Reading a nanobody interface on a bacterial RidA family protein

The starting design is a 122-residue nanobody, and the model cannot place it with any confidence on its target, a bacterial RidA family protein. All structures and binding effects described here are inferred by computation, and none has been observed in an experiment.

Target sequence: MAGQTQQCLDWIDEFLAEAGTDKSKLVTATVYLADMARKSEMNDVWVAWADRDNPCARVCVGITFEPRDPPDELLVEMAVSAAVD

Starting nanobody: QVQLVESGGGLVQAGGSLRLSCAASGSIDDNIALGWYRQAPGKQRELVAVISRTGISIYADSVEGRSTISSDNAKNTVYLQLSSLKPEDTAVYYCNARRYDRDRRRPIRRYWGQGTQVTVSS

Predicted complex (target, then binder):
Amino acid sequence: MAGQTQQCLDWIDEFLAEAGTDKSKLVTATVYLADMARKSEMNDVWVAWADRDNPCARVCVGITFEPRDPPDELLVEMAVSAAVD
Amino acid sequence: QVQLVESGGGLVQAGGSLRLSCAASGSIDDNIALGWYRQAPGKQRELVAVISRTGISIYADSVEGRSTISSDNAKNTVYLQLSSLKPEDTAVYYCNARRYDRDRRRPIRRYWGQGTQVTVSS
């Protein structure tokens, strides 16, 4: 859980930078978890990464991910929005 | 190494919807992110949405709630569903691919499609 969460946050940082913005401009975030019982593992990584002075609106929901081929253990996905300007 | 073909643009009335498609071909791996940018006349090209092959997506807040980016990784195709369209959404919409190195710190190559015109009339 923690490793995949960090990978999601690293992609988000990269995408924000390429759009000319950063995580202080996040507006919303949706976090999708395969197992809500492991939410605290995701939260520990998120809290360490988040901008404490500019928190975004966040929702965390449990979901069943589609099986992949080849199979892997997909634990977390994220969708975010950010102000760009 | 990567070719991008956009489709689905056109003329639509305000409040309408369009679905844009971008088919990617060539060397496609998990280190490529696909996305949509747009450029209105007299303005700079701006982000609309980007999605990784592992499902991480980002939207410009100006289109949040009015757009959905999705992918069909089996077809190497990304879709942008636009709804509640406004005249301000009139632009050329460009598909973009960004290849990253293994550490995902910087894009090492960028690819652009030819663009598809979206025109929203009032």
């Amino acid at each position: 859980m923690a490793g995949q969460t960090q990978q999601c946050l690293d992609w988000i940082d990269e995408f924000l930078a390429e759009a000319g913005t950063d995580k202080s401009k996040l507006v919303t975030a949706t976090v999708y978890l395969a197992d809500m019982a492991r939410k605290s593992e995701m939260n520990d990584v998120w809290v360490a990464w988040a901008d404490r002075d500019n928190p975004c609106a966040r929702v965390c929901v449990g979901i069943t991910f589609e099986p992949r081929d080849p199979p892997d253990e997909l634990l977390v996905e994220m969708a975010v929005s950010a102000a760009v300007d | 190494q990567v070719q991008l073909v956009e489709s689905g643009g056109g003329l639509v009335q305000a409040g309408g919807s369009l679905r844009l498609s971008c088919a990617a071909s060539g060397s496609i791996d998990d280190n490529i992110a696909l996305g949509w940018y747009r450029q209105a006349p007299g303005k700079q090209r701006e982000l609309v949405a980007v999605i990784s092959r592992t499902g991480i997506s980002i939207y410009a807040d100006s289109v949040e709630g009015r757009s959905t980016i999705s992918s069909d990784n089996a077809k190497n195709t990304v879709y942008l569903q636009l709804s509640s369209l406004k005249p301000e959404d009139t632009a050329v919409y460009y598909c973009n691919a960004r290849r990253y190195d293994r550490d995902r710190r910087r894009p090492i190559r960028r690819y652009w499609g030819q663009g598809t015109q979206v025109t929203v009339s009032s």

Residues are numbered sequentially along each chain, not by an antibody scheme. Each step makes one mutation in the incumbent, the best nanobody so far, and the mutation is carried forward only if it improves on that design.

1. What happens when Gly55, in the nanobody's CDR2 loop and without known contacts, is changed to Met? Predicted affinity stays about level. The nanobody still has no dependable placement, so there is no interface in which to judge the longer side chain. The starting design remains the incumbent.

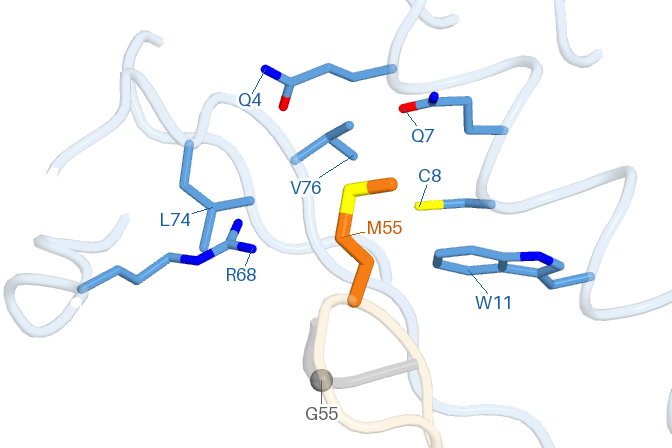
Gly55 to Met, with the old side chain gray, the new one orange and target residues blue, including Gln7, Cys8, Trp11 and Leu74. Only one of the repeated predictions is pictured each time, with dashes for its possible hydrogen bonds; the text goes by what most predictions agree on, which may be fewer bonds.

2. How does Ser52 to Arg fare, at another CDR2 position with no established partner? The mutant is less likely to bind, by the model. Arginine adds length and positive charge, but the pose remains uncertain and no contact can explain the decline.

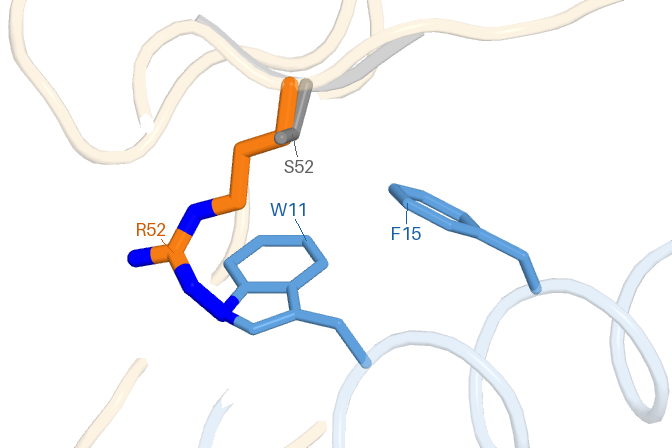
Ser52 to Arg, with target Trp11 and Phe15.

3. What of Tyr59 to Asp, which trades a CDR2 aromatic ring of unknown role for a short acid? This is predicted to diminish binding. Again the model settles on no arrangement, which leaves the cause open.

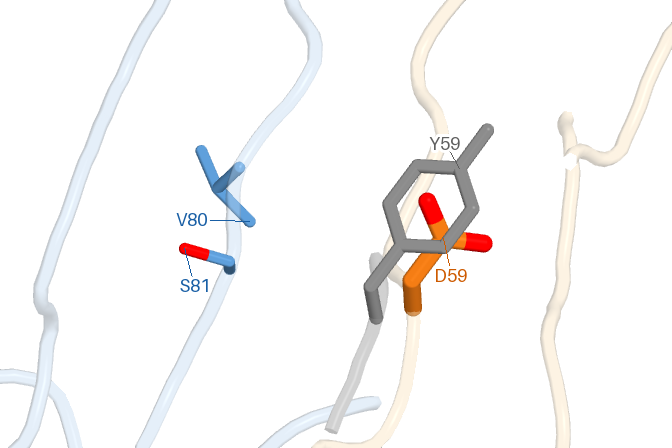
Tyr59 to Asp, with target Val80 and Ser81.

4. What follows from Ile56 to Val, which removes one carbon from a CDR2 residue with no assigned contacts? Predicted affinity is far higher, and the mutant becomes the incumbent. A credible pose emerges, with Val56 nestled among Cys8, Trp11, Ile12 and Phe15 of a target helix. Valine keeps isoleucine's greasy, branched character, so the likely difference is fit: this hydrophobic patch may have too little room for the extra carbon.

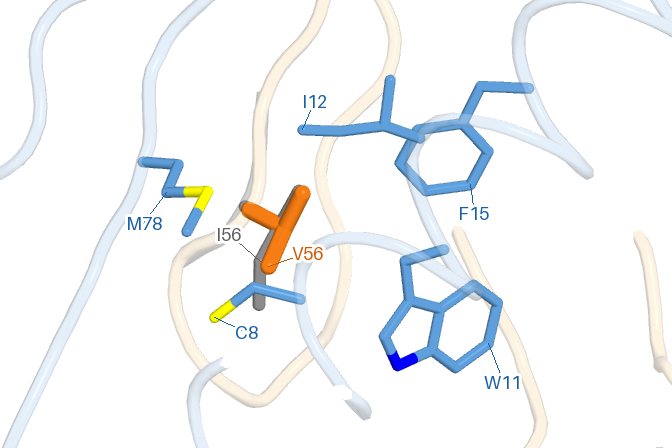
Ile56 to Val, with target Cys8, Trp11, Ile12, Phe15 and Met78.

5. In CDR3, Arg102 forms a salt bridge with target Asp10. What does reversing its charge, Arg102 to Asp, do? The model finds binding essentially unchanged, and the incumbent stands. Asp102 has no lasting partner, the salt bridges from nanobody Arg98 to target Glu18 and from nanobody Arg105 to target Asp10 disappear, and Val56 leaves target Phe15. Meanwhile, nanobody Arg53 gains a backbone hydrogen bond with target Arg68, and nanobody Arg104 meets target Trp11. These gains may offset the losses, and the original salt bridge appears dispensable.

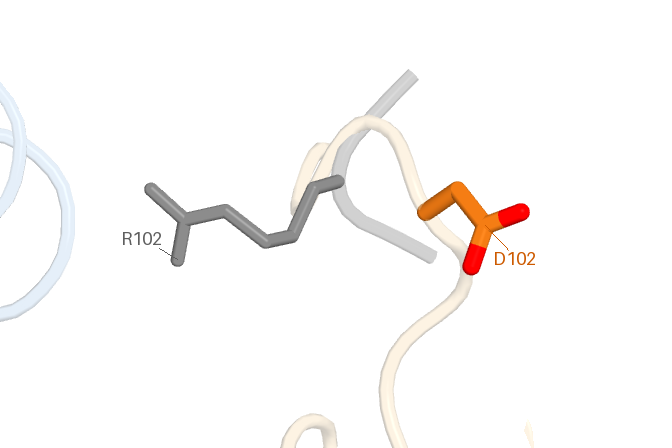
Arg102 to Asp, with the old binder laid onto the new pose and no target residue near enough to draw.

6. Ser57 in CDR2 hydrogen-bonds, backbone to backbone, with Met78 and Val80 of a target strand. How does Ser57 to Phe play out? Predicted affinity is lower. The backbone bonds survive and the ring rests on target Ala79, but the neighbors shift: nanobody Ile58 trades target Leu16 for Ile12, which Val56 no longer reaches. The bulk seems to disturb how the loop sits against the helix.

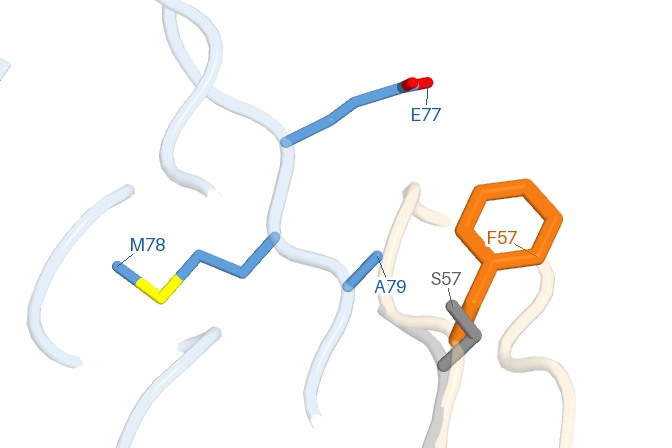
Ser57 to Phe, with target Glu77, Met78 and Ala79.

7. And Ser57 to Asn, a polar replacement at the same strand-pairing position? The nanobody is much less likely to bind, by the model. Asn57 keeps the backbone bonds and touches target Ala79, nanobody Thr54 gains a hydrogen bond to target Trp11, and Ile58 again moves from Leu16 to Ile12. These contacts do not explain so large a drop, though asparagine's generally poor fit to extended strands may contribute.

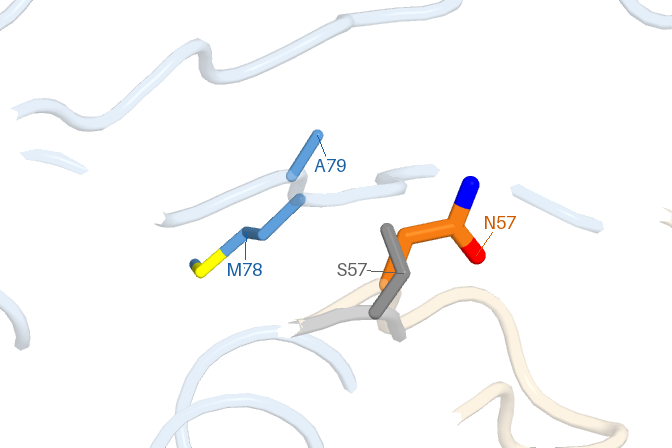
Ser57 to Asn, with target Met78 and Ala79.

8. Arg53 in CDR2 only grazes Arg68, in a target loop. What comes of Arg53 to Gln, which removes one of these like charges? The mutation is predicted to diminish binding. Gln53 is just as loosely engaged, while nanobody Thr54 bonds to target Trp11 and nanobody Ile58 reaches target Ile12. Nothing in these contacts accounts for the loss.

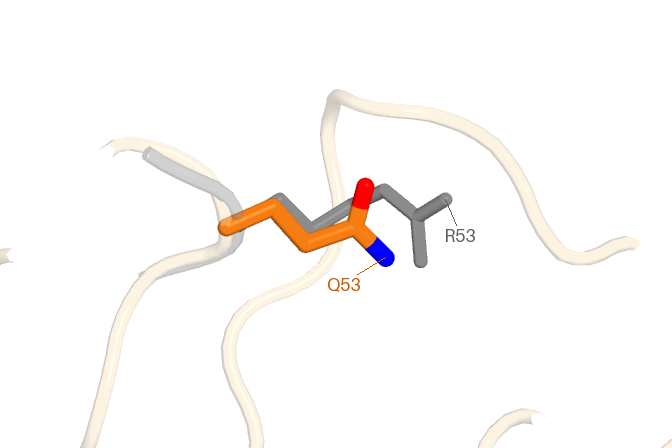
Arg53 to Gln, with no target residue near enough to draw.

9. Gly55 now lies at the edge of contact with target Glu77 and Met78. What is the effect of Gly55 to Phe? Predicted affinity falls steeply. The ring leans on Glu77, but nanobody Ala33 loses target Trp11 and Val56 loses target Phe15. A large side chain here probably pushes the nanobody off its hydrophobic contacts. Methionine made little difference in step 1, when there was no settled interface to upset.

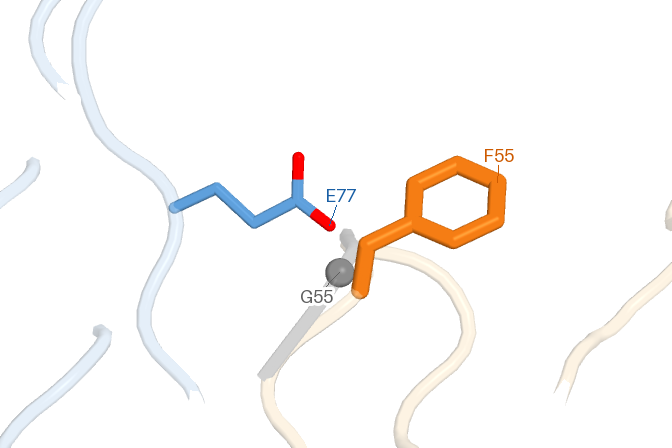
Gly55 to Phe, with target Glu77.

10. Thr54 in CDR2 brushes target Trp11, Leu74 and Glu77. Where does Thr54 to Tyr lead? The model rates this mutant less likely to bind. Tyr54 does lie against Trp11, and no other contact is lost, so the cause is unclear. An added aromatic contact is evidently no guarantee of a better prediction.

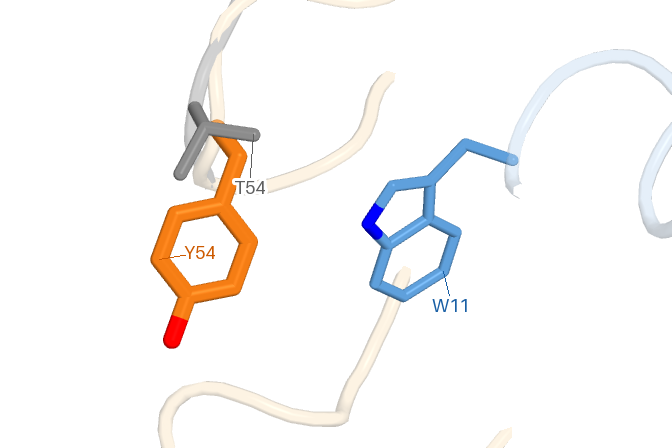
Thr54 to Tyr, with target Trp11.

11. Tyr100 in CDR3 covers Trp11, Glu14 and Phe15 on the target helix. How does the nanobody respond to Tyr100 to Ile? Its predicted affinity is lower. Ile100 retains Trp11 and Glu14 but misses Phe15. Val56 also loses Phe15, and nanobody Arg105 loses its salt bridge to target Asp10. A broad, flat ring probably spans this surface better than a compact, branched side chain.

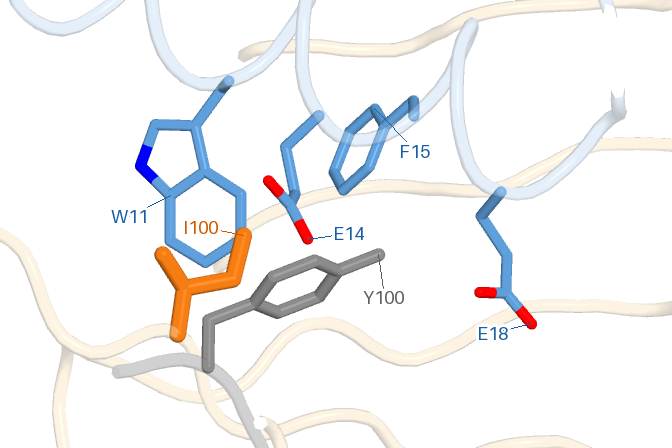
Tyr100 to Ile, with target Trp11, Glu14, Phe15 and Glu18.

12. Arg110 in CDR3 makes only glancing contact with target Glu18. What does Arg110 to Tyr bring? It is predicted to diminish binding. Tyr110 hydrogen-bonds to Glu18, but Val56 slips off target Phe15. A positive charge may suit this acidic stretch of helix better than a neutral hydrogen-bond donor, even without close contact.

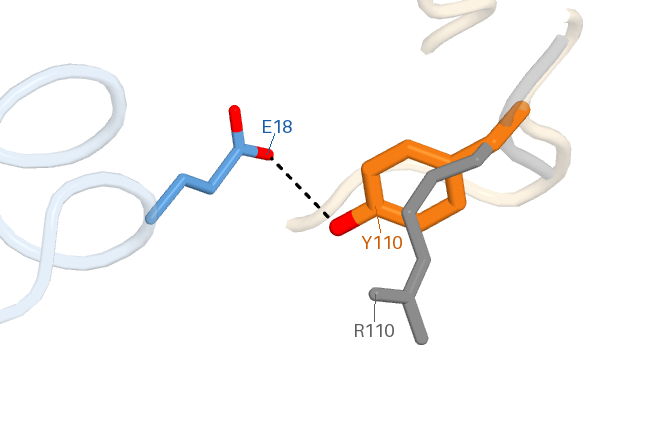
Arg110 to Tyr, with target Glu18.

13. What about Ser57 to Ile, a branched hydrophobic residue where the backbone pairs with target Met78 and Val80? By the model, the mutant is less likely to bind. The pairing holds, Ile57 touches target Ala79, and nanobody Ile58 picks up target Ile12. Aromatic, polar and aliphatic replacements have all made these same additions and all fallen short, which suggests that serine's small size is what suits the position.

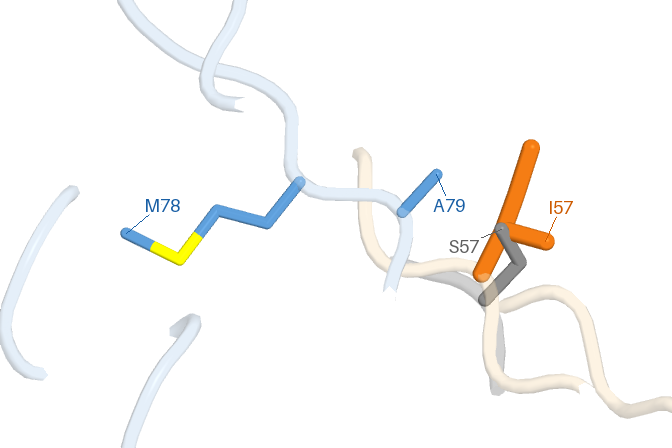
Ser57 to Ile, with target Met78 and Ala79.

14. Asn31 in CDR1 just skims target Trp11. What results from Asn31 to Val? Predicted affinity goes down. Val31 holds no steady contact, and the interface rearranges. Nanobody Ile32 and Thr54 engage target Trp11 and Ser57 meets target Ala79, while Val56, Ile58 and Tyr100 lose target Phe15, Leu16 and Trp11, respectively. Asparagine may matter indirectly, by shaping its loop.

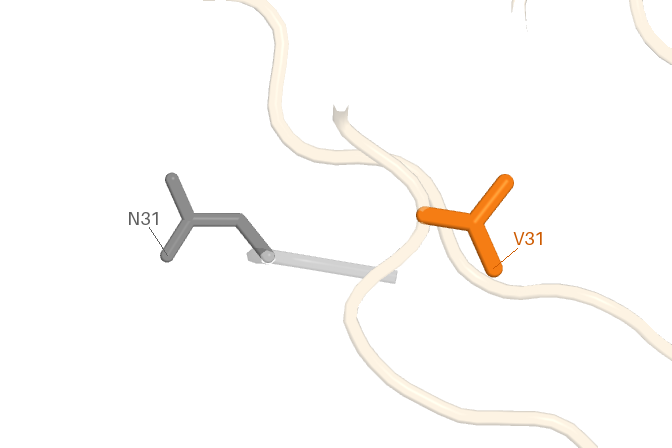
Asn31 to Val, with the old binder laid onto the new pose and no target residue near enough to draw.

15. Val50, at the start of CDR2, rests against target Phe15. What does Val50 to Pro do? It is predicted to diminish binding greatly, and the model can no longer place the nanobody reliably. Proline lacks a backbone amide hydrogen and restricts the chain's shape, so it may distort the strand leading into CDR2 as well as alter the Phe15 contact.

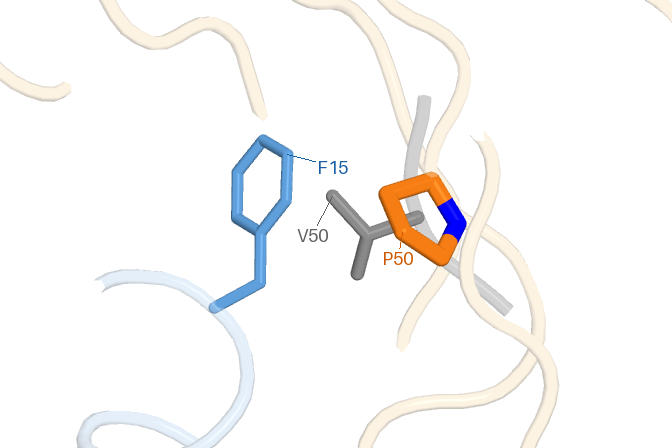
Val50 to Pro, with target Phe15.

16. Back at the CDR3 salt bridge with target Asp10, how does Arg102 to Phe turn out? This mutation is predicted to boost binding, and it joins Val56 in the new incumbent. Phe102 lies across target Gln7, Asp10 and Trp11. In the nanobody framework, Tyr37 now contacts target Ala19 and hydrogen-bonds to its backbone, and Leu47 reaches target Val84. Since aspartate here changed little, charge seems to matter less than covering the helix with a ring, which may also settle the whole nanobody into a wider interface.

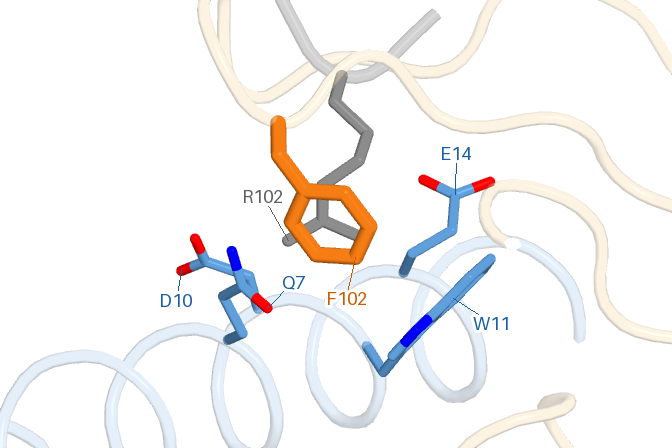
Arg102 to Phe, with target Gln7, Asp10, Trp11 and Glu14.

17. Ala33 in CDR1 sits against target Trp11 and Phe15. What is the outcome of Ala33 to Ile, a larger hydrophobic residue? The mutant is far less likely to bind, by the model, and its placement becomes uncertain. The likeliest reading is crowding: the aromatic rings leave space for a methyl group and little more.

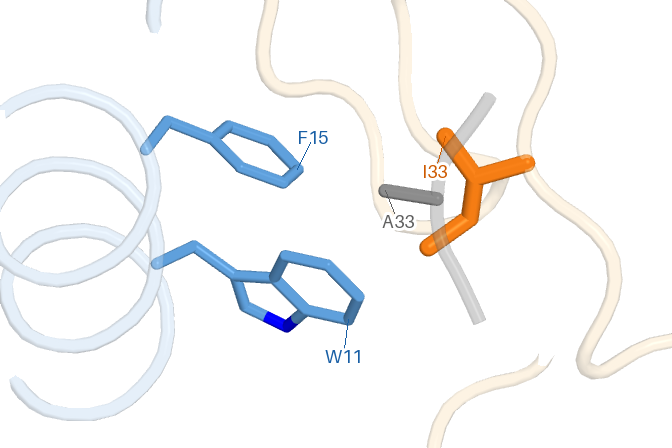
Ala33 to Ile, with target Trp11 and Phe15.

18. Val56 is surrounded by target Cys8, Trp11, Ile12 and Phe15. How does Val56 to Asn, similar in size but polar, compare? Predicted affinity is lower. Asn56 keeps only Cys8 from that group and hydrogen-bonds to the backbone of target Met78. Nanobody Gly55 loses its own backbone bond to Met78, and Tyr37 lets go of target Ala19. Taken with the isoleucine result, this suggests that the site needs a side chain both compact and nonpolar.

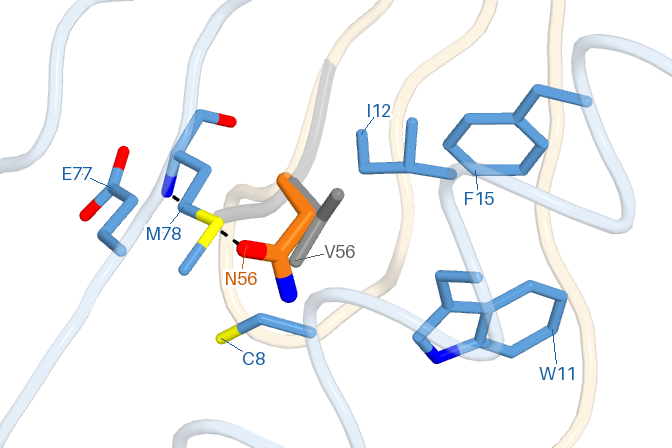
Val56 to Asn, with target Cys8, Trp11, Ile12, Phe15, Glu77 and Met78.

19. In the incumbent, Gly55 shares a backbone hydrogen bond with target Met78. What happens with Gly55 to Tyr? The model predicts a sharp loss of binding. Tyr55 preserves the bond and reaches target Cys8 and Leu74, but the framework contacts of Tyr37 with target Ala19 and Leu47 with target Val84 vanish. As with phenylalanine, a ring here seems to win local contact at the expense of the nanobody's overall seating.

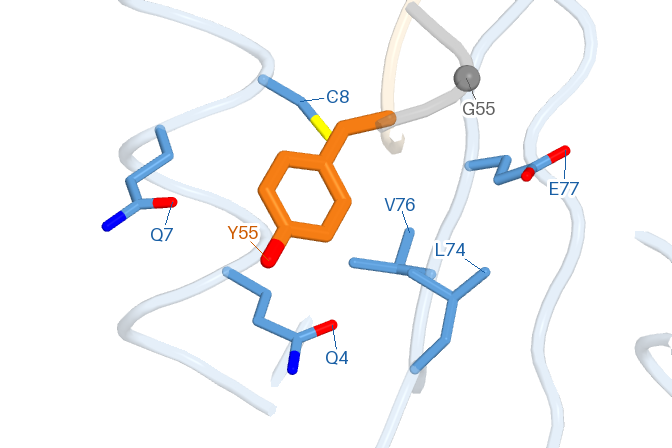
Gly55 to Tyr, with target Gln7, Cys8, Leu74, Val76 and Glu77.

The best design overall comes from step 16 and carries Ile56 to Val and Arg102 to Phe. Its predicted affinity is far higher than that of the starting nanobody, and its interface is modelled with confidence.

Best nanobody: QVQLVESGGGLVQAGGSLRLSCAASGSIDDNIALGWYRQAPGKQRELVAVISRTGVSIYADSVEGRSTISSDNAKNTVYLQLSSLKPEDTAVYYCNARRYDFDRRRPIRRYWGQGTQVTVSS

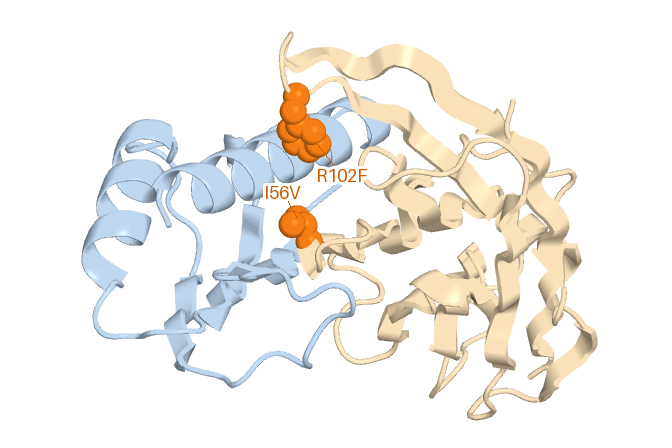
The whole final complex, with the target pale blue, the binder pale orange and the side chains that differ from the start as orange spheres.

What, then, does this target want? The predictions favor a closely fitted hydrophobic surface against its helix, centered on Trp11 and Phe15. On the nanobody, that means a compact, nonpolar valine at 56, a small alanine at 33, and Val50 and Ile58 alongside. Aromatic rings suit positions 100 and 102, where they cover the helix around target Asp10 and Trp11. Nanobody Arg98, Arg105 and Arg110 supply positive charge for target Asp10, Glu14 and Glu18, though of these arginines only Arg110 was tested by mutation.

The predictions also favor backbone pairing with the neighboring target strand, where nanobody Gly55, Ser57 and Tyr59 bond to Met78, Val80 and Ala82, and Asp61 extends the pairing. Positions 55 and 57 do best kept small. Framework residues Tyr37 and Leu47 widen the interface to target Ala19 and Val84.

The changes to avoid, by the model, are rings at 54 or 55, larger side chains at 33 or 57, proline at 50, and a longer or polar residue at 56. Even lightly engaged residues such as Asn31 and Arg53 are better left alone, and a new local contact deserves trust only when the rest of the modelled interface holds.